The target is a bacterial YbaK/aminoacyl-tRNA synthetase-associated domain-containing protein.

Target sequence: MTDIHEQLRALLDKEGATYRVIEHEPEGRTELIAKIRGNRIEQSIKSIVVQVRVSKKENIYCLANVPGDCRVDLDGIKRHFDAKGVGMAPREKAEALTGCVIGEIPPFTFCDQLHLLVDPLVQENVEVVFNAGRLDRSIFMKLDDYIRIAKPQLVPIAQRG

Starting nanobody, numbered sequentially along the chain: EVQLQASGGGFVQPGGSLRLSCAASGYDVEDYTNGWFRQAPGKEREFVSAIFIDEGGTTYYADSVKGRFTISRDNSKNTVYLQMNSLRAEDTATYYCAPLVGYYYGYDYYYSNYWGQGTQVTVSS

Here is the predicted structure of the unmutated complex.
Amino acid sequence: MTDIHEQLRALLDKEGATYRVIEHEPEGRTELIAKIRGNRIEQSIKSIVVQVRVSKKENIYCLANVPGDCRVDLDGIKRHFDAKGVGMAPREKAEALTGCVIGEIPPFTFCDQLHLLVDPLVQENVEVVFNAGRLDRSIFMKLDDYIRIAKPQLVPIAQRG
Amino acid sequence: EVQLQASGGGFVQPGGSLRLSCAASGYDVEDYTNGWFRQAPGKEREFVSAIFIDEGGTTYYADSVKGRFTISRDNSKNTVYLQMNSLRAEDTATYYCAPLVGYYYGYDYYYSNYWGQGTQVTVSS
């Protein structure tokens, strides 16, 4: 029922964030959307729902957030959780946990079952940008506001190159 | 050290079948999402299928192969399979297997440092 884009904007307004909304053609691919928005790709936050197997029958889920020019370090996530296995979440599960279709997931969690992990390299930029709950909407916001509001766990989970 | 060996390719007529195998070492296939990808000459590598780490092994397929291809794994042999039925000329490509972070319908996080060698599938009359 609740539109994630509108829920996110309401949160950012409530918390006094400095941000702007950019409307654009629908696109969720990191390299392409950076060109459409006109941003440096390292300012982008790439958000991936990762399934973490803690036992044969138990999984936990995290939203892994890395700079747009980075790749997610699966072994870093595995070590962080001391897990038996790690991989992308099935599409249906990722969409259920985020309320988003793939490609529009912002680097925020709105449910307790989804752990929010952010690589410290995201902090290299004073302004960050991401698809904001819709494939045709992005948000630019100050890094300091992002960290203050989203309250992520900072974990080395990115590989540059 | 992660290594992947794809095999089982060959020449087949349209409508035919092939089964590809991907033997992995350096990791357990049940502990990571594994996928099949393919690349035709002059084209970008594209997603074909994935099998996930959840119990039961949720599977996904590119629209172009759904209903014709089946991904599976045998954990005791540390091997992932791709059964390809009703093959068409446009399925001609080198097929690769890899562990991956995730791929959903062309979204750009093809993440694998471990592509391995591919196996050639040629569908022609």
């Amino acid at each position: 029922m609740t539109d994630i884009h509108e829920q996110l904007r309401a949160l950012l307004d409530k918390e006094g964030a400095t941000y702007r909304v950019i409307e654009h053609e629908p696109e969720g691919r990191t390299e392409l959307i950076a060109k459409i928005r006109g941003n440096r790709i390292e300012q982008s936050i790439k958000s991936i729902v990762v399934q973490v197997r803690v036992s044969k029958k138990e999984n936990i889920y995290c939203l892994a957030n890395v700079p747009g020019d980075c790749r997610v370090d699966l072994d870093g996530i595995k070590r962080h959780f001391d897990a038996k296995g790690v991989g992308m979440a099935p599409r249906e599960k990722a969409e259920a946990l985020t309320g988003c279709v793939i490609g529009e997931i912002p680097p925020f969690t709105f449910c307790d079952q989804l752990h929010l992990l952010v690589d410290p390299l995201v902090q290299e930029n004073v302004e960050v940008v991401f698809n904001a709950g819709r494939l045709d909407r992005s948000i630019f916001m100050k890094l300091d506001d992002y960290i203050r509001i989203a309250k992520p766990q900072l974990v080395p989970i990115a590989q540059r190159g | 050290e992660v290594q992947l060996q794809a095999s089982g390719g060959g020449f087949v007529q349209p409508g035919g079948s092939l089964r590809l195998s991907c033997a992995a070492s350096g990791y357990d296939v049940e502990d990571y999402t594994n996928g099949w990808f393919r690349q035709a000459p002059g084209k970008e590598r594209e997603f074909v299928s994935a099998i996930f780490i959840d119990e039961g092994g949720t599977t996904y397929y590119a629209d172009s192969v759904k209903g014709r291809f089946t991904i599976s794994r045998d954990n005791s042999k540390n091997t992932v399979y791709l059964q390809m039925n009703s093959l068409r000329a446009e399925d001609t490509a080198t097929y690769y297997c890899a562990p991956l972070v995730g791929y959903y319908y062309g979204y750009d996080y093809y993440y694998s440092n471990y592509w391995g060698q591919g196996t050639q599938v040629t569908v022609s009359s």

All structures and binding effects described here are predicted by computation rather than measured.

The first mutant changes binder Val101 to Leu and Tyr109 to Val, both in CDR3, and predicted binding is essentially unchanged. Leucine keeps valine's hydrophobic contact with target Leu74, while Val109 loses the tyrosine's contact with target Ile48, which therefore seems dispensable. The starting design remains the running best.

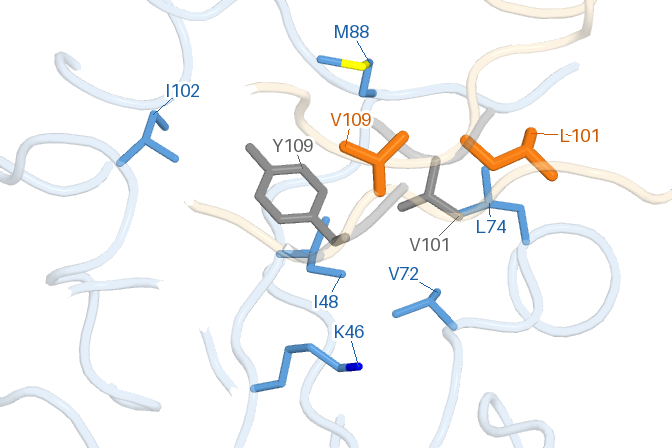
Val101 to Leu and Tyr109 to Val near target Leu74 and Ile48, with old side chains gray, new ones orange and target residues blue. Throughout, dashed lines are the polar contacts of just the one model drawn; some don't hold up in repeat predictions, and the text doesn't count them.

With Tyr105 to Ile and Tyr107 to Lys in CDR3, the modelled interface is about as good as before. Position 105 moves from target Arg91 to target Ile102 and Gly103, where Tyr107 previously lay, and Lys107 only grazes target Arg29. One residue may compensate for the other. Neither substitution is kept.

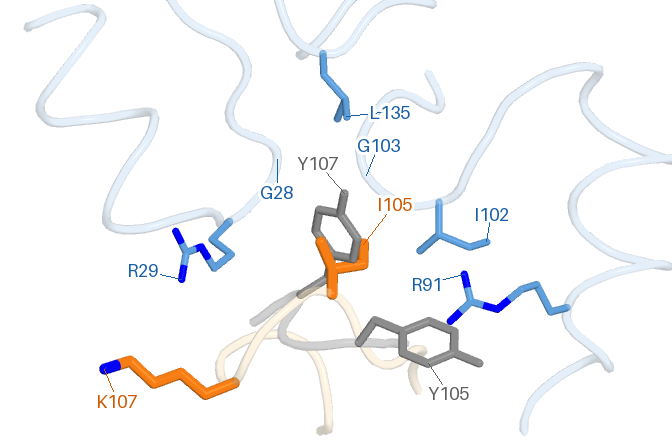
Tyr105 to Ile and Tyr107 to Lys near target Arg29, Arg91, Ile102 and Gly103.

Changing Glu30 to Ser in CDR1 and Asp54 to Gln in CDR2 reduces predicted binding. Ser30 gains a backbone hydrogen bond to target Arg53, but position 54 loses one to target Gln51. Removing acidic groups near a basic target residue may also contribute. The mutant is discarded.

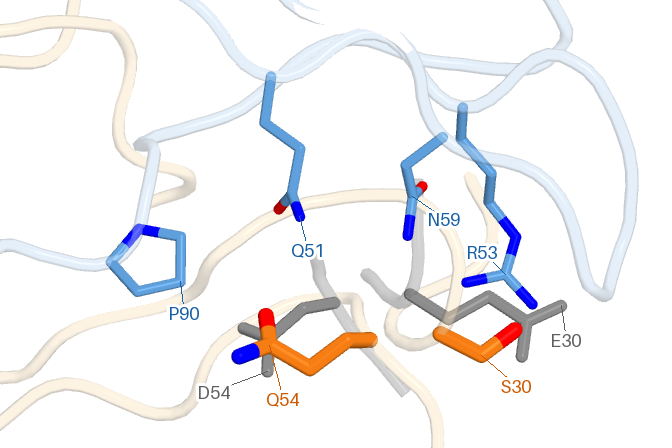
Asp54 to Gln and Glu30 to Ser near target Gln51 and Arg53.

Leu100 to Asn and Tyr105 to Phe leave predicted binding about level, so the starting design stays. Position 100 trades target Met88 for target Leu74, which binder Val101 no longer touches. Phe105 lies against target Ile102 instead of Arg91. Contacts are rearranged without evident gain.

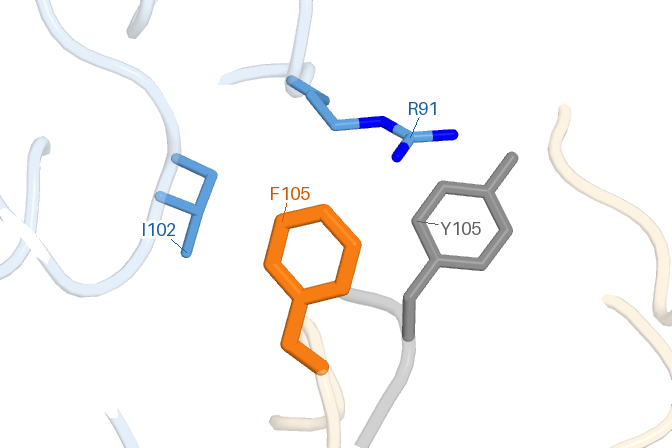
Tyr105 to Phe near target Arg91 and Ile102.

The modelled interface improves with Thr33 to Asp in CDR1 and Phe52 to Gly in CDR2. Asp33 retains the hydrogen bond to the backbone of target Met88 and also meets target Gly87. The phenylalanine's contacts with target Met88, Ala89 and Pro90 disappear, and the nanobody shifts: binder Ile53 gains contacts with target Arg53 and Gly87, while framework Tyr60 leaves target Arg91 and Glu92. Removing the ring may let the binder settle against the target's strands, although neither substitution is tested alone. This mutant becomes the running best.

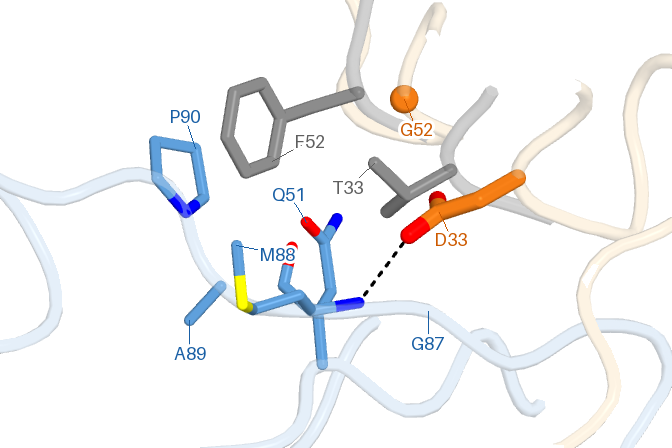
Thr33 to Asp and Phe52 to Gly near target Gly87, Met88, Ala89 and Pro90.

The next mutant combines Asp33 to Met, Ile53 to Asn, Gly102 to Ala and Tyr107 to Gly. Predicted binding is greatly reduced, and it is dropped. Methionine cannot form aspartate's side-chain hydrogen bond to the target Met88 backbone. Asn53 hydrogen-bonds to target Gln51 but gives up packing against Val86 and Gly87. These losses plausibly outweigh the new contact of Ala102 with target Leu74. Position 107 has no stable partner with either residue.

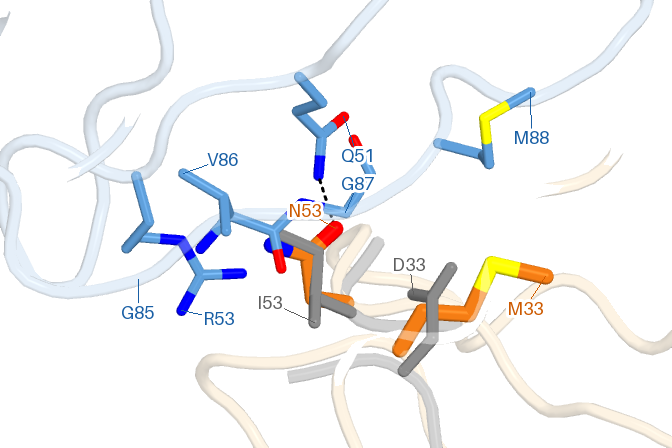
Ile53 to Asn and Asp33 to Met near target Gln51, Val86, Gly87 and Met88.

Predicted binding is virtually unchanged by Leu100 to Tyr and Tyr103 to Leu. Tyr100 fits against target Leu74, Asp75 and Val86 and hydrogen-bonds to Asp75, while position 103 loses only a faint contact with target Met88. The contacts do not explain why no gain follows, and the running best stands.

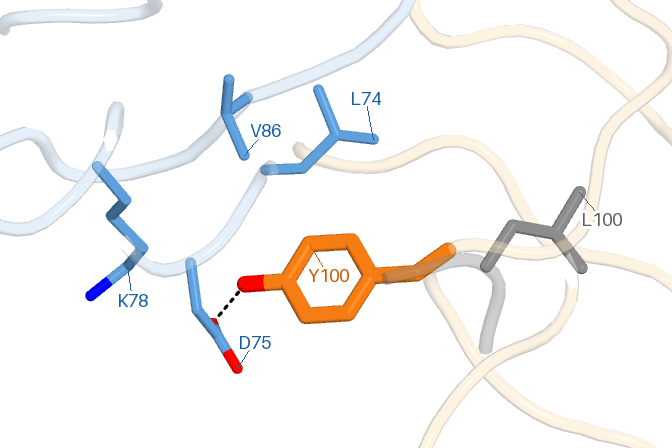
Leu100 to Tyr near target Leu74, Asp75 and Val86.

When Glu30 changes to Gln and Asp54 to Asn, the modelled interface deteriorates. These amides resemble the acids in shape and preserve the backbone hydrogen bond from position 30 to target Arg53 and the contact of position 54 with target Pro90. However, the salt bridges from binder Glu30 and Asp31 to target Lys84 vanish, suggesting that charge matters here. Both acids are retained.

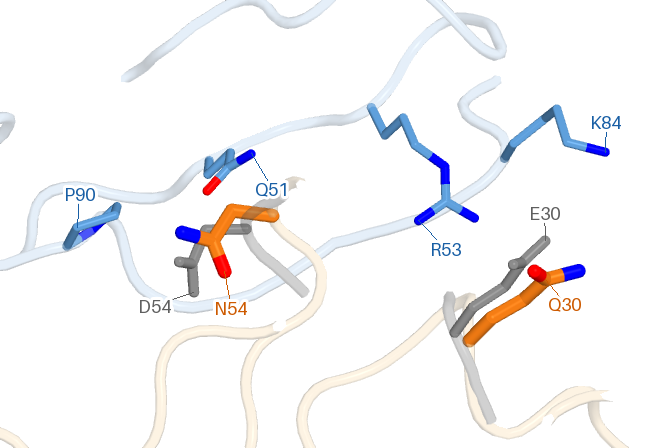
Asp54 to Asn and Glu30 to Gln near target Arg53, Lys84 and Pro90.

Tyr103 to Asp together with Tyr110 to Leu leaves predicted binding much the same. Both CDR3 tyrosines only brush target Met88, so there is probably little to lose. Leu110 does likewise, and Asp103 has no lasting partner. Neither is carried forward.

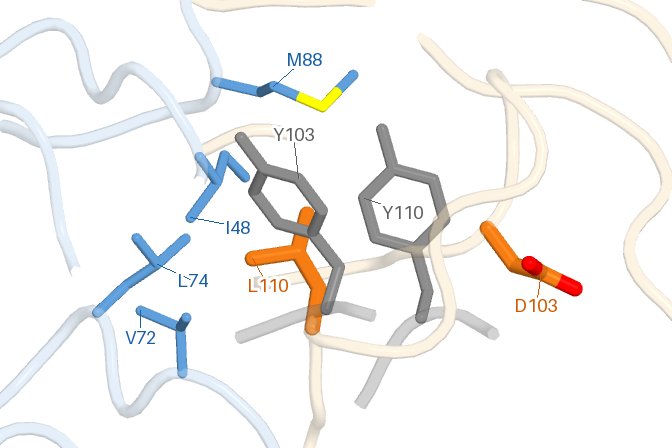
Tyr103 to Asp and Tyr110 to Leu near target Met88, with the old binder overlaid on the new pose.

For Tyr32 to Glu in CDR1 with Tyr104 to Arg in CDR3, predicted binding is reduced. Glu32 forms a salt bridge with target Lys78 but loses the tyrosine's contacts with target Asp75 and Val86, and its charge may be unwelcome near Asp75. The previously unengaged position 104 now meets target Ile48 and Met88, a hydrophobic setting that may suit arginine poorly. The mutant is set aside.

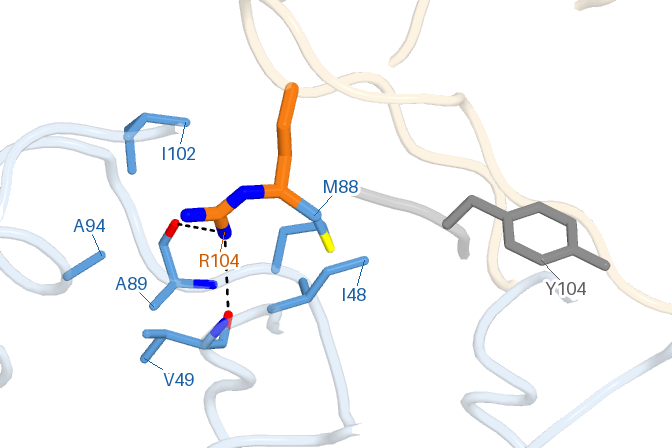
Tyr104 to Arg near target Ile48 and Met88, with the old binder overlaid on the new pose.

Tyr32 to Trp and Gly102 to Val improve predicted binding and give a new running best. Trp32 rests against target Lys78, without the tyrosine's hydrogen bonds. Val102 supplies a hydrophobic side chain against target Leu74 and Met88, where glycine had none, and binder Asp33 gains a backbone hydrogen bond with target Val86. Better nonpolar packing is a likely cause, from either substitution or both.

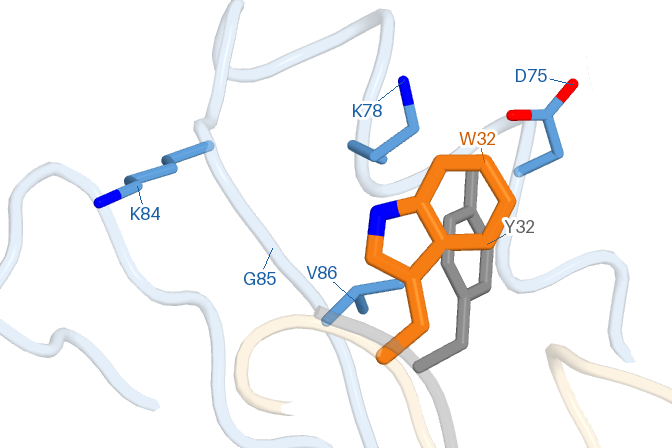
Tyr32 to Trp near target Asp75, Lys78 and Val86.

A mutant carrying Trp32 to Arg, Gly56 to Ser, Leu100 to Asn and Tyr107 to Asp improves the modelled interface. Target Asp75 gains a salt bridge with Arg32 and hydrogen bonds with binder Asn100 and Tyr114. This polar network may outweigh the repulsion between Arg32 and target Lys78. Asp107 keeps only target Arg29 among the tyrosine's partners, and Ser56 in CDR2 makes no consistent contact. All four substitutions enter the running best.

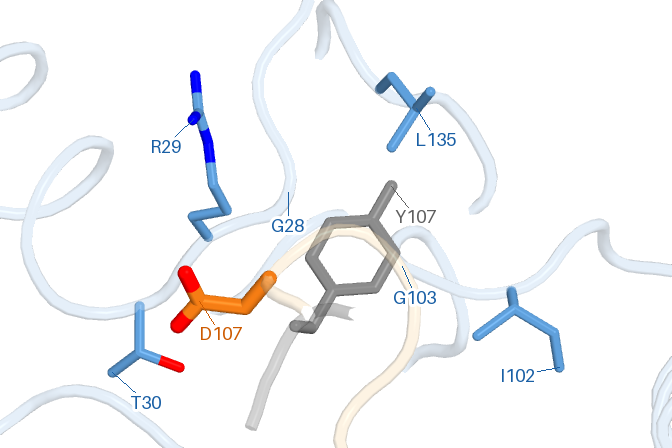
Tyr107 to Asp near target Arg29, Thr30, Ile102 and Gly103.

With Glu30 to Asp, Asp31 to Phe, Tyr111 to Arg and Asn113 to Leu, the modelled interface deteriorates sharply. Asp30 keeps its backbone hydrogen bond, but Phe31 cannot form the salt bridges to target Arg53 and Lys84. In CDR3, Arg111 loses contact with target Arg71 and Val72, possibly through charge repulsion, and Leu113 loses a hydrogen bond to target Gln159. Any of these losses could contribute, and nothing is kept.

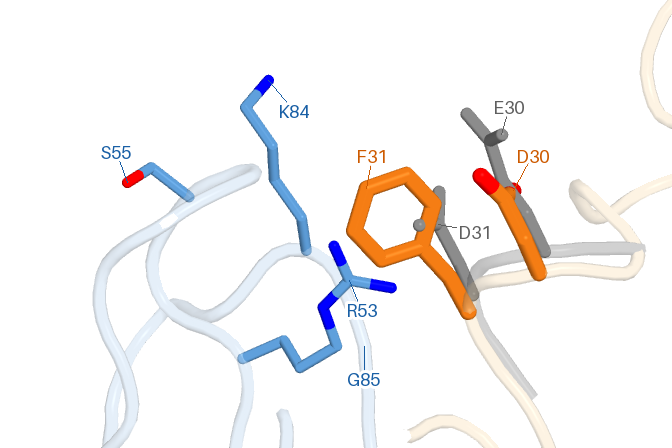
Asp31 to Phe and Glu30 to Asp near target Arg53 and Lys84.

Ile53 to Val with Asp107 to Gln reduces predicted binding. The shorter valine still touches target Val86 and Gly87 but no longer reaches Gln51, and neutral Gln107 has only marginal contact with target Arg29. Poorer packing, weaker charge attraction or both may be responsible. The running best is unaltered.

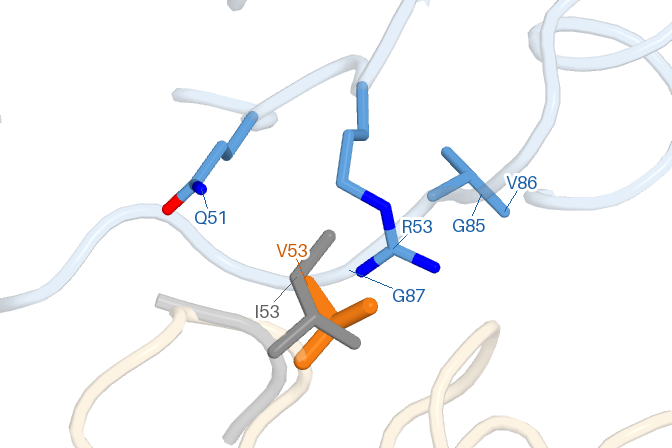
Ile53 to Val near target Gln51, Val86 and Gly87.

Predicted binding is improved by Tyr109 to Ser and Tyr111 to Glu. Ser109 gives up only glancing contacts with target Thr30 and Lys46. Glu111 loses a hydrogen bond to the target Val72 backbone but forms a salt bridge with target Arg71, and binder Asp28 gains one with target Lys84. Better charge pairing is a plausible explanation. The mutant becomes the running best.

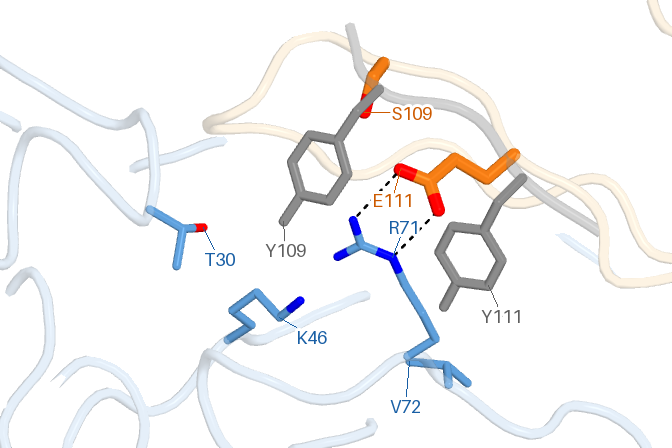
Tyr111 to Glu and Tyr109 to Ser near target Thr30, Lys46, Arg71 and Val72.

Changing Glu30 to Val and Asp31 to Ile greatly reduces predicted binding. The backbone hydrogen bonds to target Arg53 and Val86 survive, but the salt bridges from position 31 to target Arg53 and Lys84 are lost, as is that from binder Asp28. Backbone pairing alone appears insufficient on this basic patch, and the mutant is discarded.

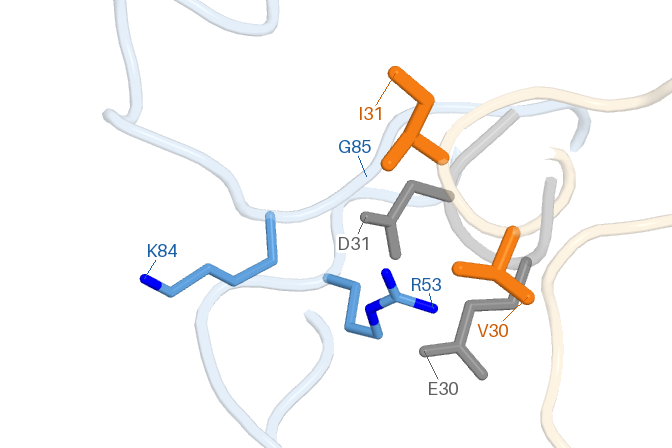
Asp31 to Ile and Glu30 to Val near target Arg53 and Lys84.

Under Asp31 to Asn and Asp107 to Leu, the modelled interface deteriorates. Asn31 keeps the packing and backbone pairing and hydrogen-bonds to target Arg53, but cannot form salt bridges. Leu107 exchanges hydrogen bonds to target Thr30 for packing against target Arg29 and Ile102. The loss of either acid could explain the result, and both stay in the running best.

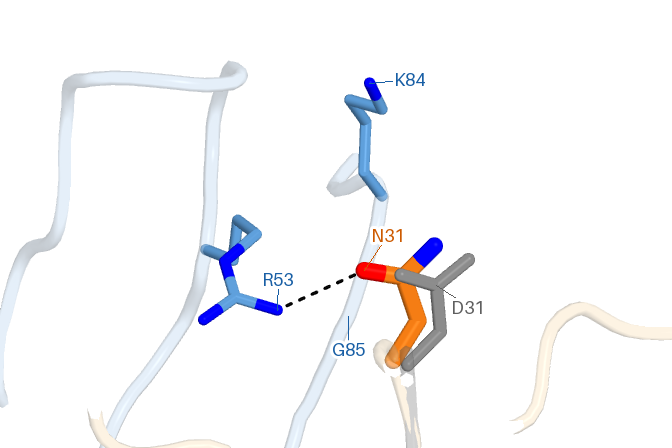
Asp31 to Asn near target Arg53, Lys84 and Gly85.

Asp31 to Ala, Asp33 to Glu, Asp54 to Gly and Tyr105 to Leu together leave predicted binding greatly reduced. Ala31 retains only its backbone pairing with target Val86. Glu33 still hydrogen-bonds to target Met88 but leaves Gly87, and Gly54 loses target Pro90. Leu105 touches target Ile102 but lacks the tyrosine's contacts with target Ile48 and Ile105 and its hydrogen bond to the Val49 backbone. The loss may be cumulative, and the mutant is dropped.

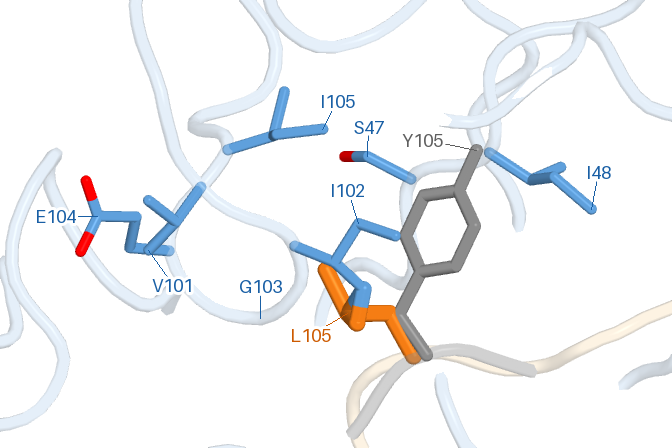
Tyr105 to Leu near target Ile48, Ile102 and Ile105.

The best design overall differs from the start by Tyr32 to Arg, Thr33 to Asp, Phe52 to Gly, Gly56 to Ser, Leu100 to Asn, Gly102 to Val, Tyr107 to Asp, Tyr109 to Ser and Tyr111 to Glu. Its predicted binding is greatly improved, and its interface is modelled with confidence.

Final sequence: EVQLQASGGGFVQPGGSLRLSCAASGYDVEDRDNGWFRQAPGKEREFVSAIGIDESGTTYYADSVKGRFTISRDNSKNTVYLQMNSLRAEDTATYYCAPNVVYYYGDDSYESNYWGQGTQVTVSS

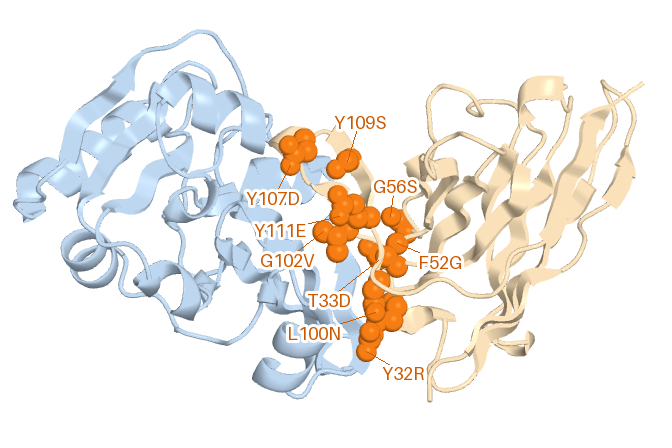
The final complex, with the target pale blue, the binder pale orange and side chains that differ from the start shown as orange spheres.

Although no substitution is tested alone, the predictions favor an acidic CDR1 facing target Arg53 and Lys84. Binder Asp31 is central, with Asp28 and Glu30 nearby, and every mutant that replaces it has reduced predicted binding. Along the target strand from Val86 to Met88, they favor a short hydrogen-bond acceptor at binder position 33, glycine at 52 and isoleucine at 53, with Asp54 beside target Pro90. Target Asp75 is suited by a hydrogen-bond donor or positive charge, as in binder Arg32.

In CDR3, the predictions favor hydrophobic Val102 against target Leu74, and tyrosines at 104 and 105 around target Ile48. Acids at binder positions 107 and 111 suit the target's Arg29–Thr30 segment and Arg71, respectively. The changes to avoid, on this evidence, are neutralizing binder positions 30, 31, 54 or the acidic 107, lengthening Asp33, shrinking Ile53, and placing an acid at 32 or a positive charge at 111.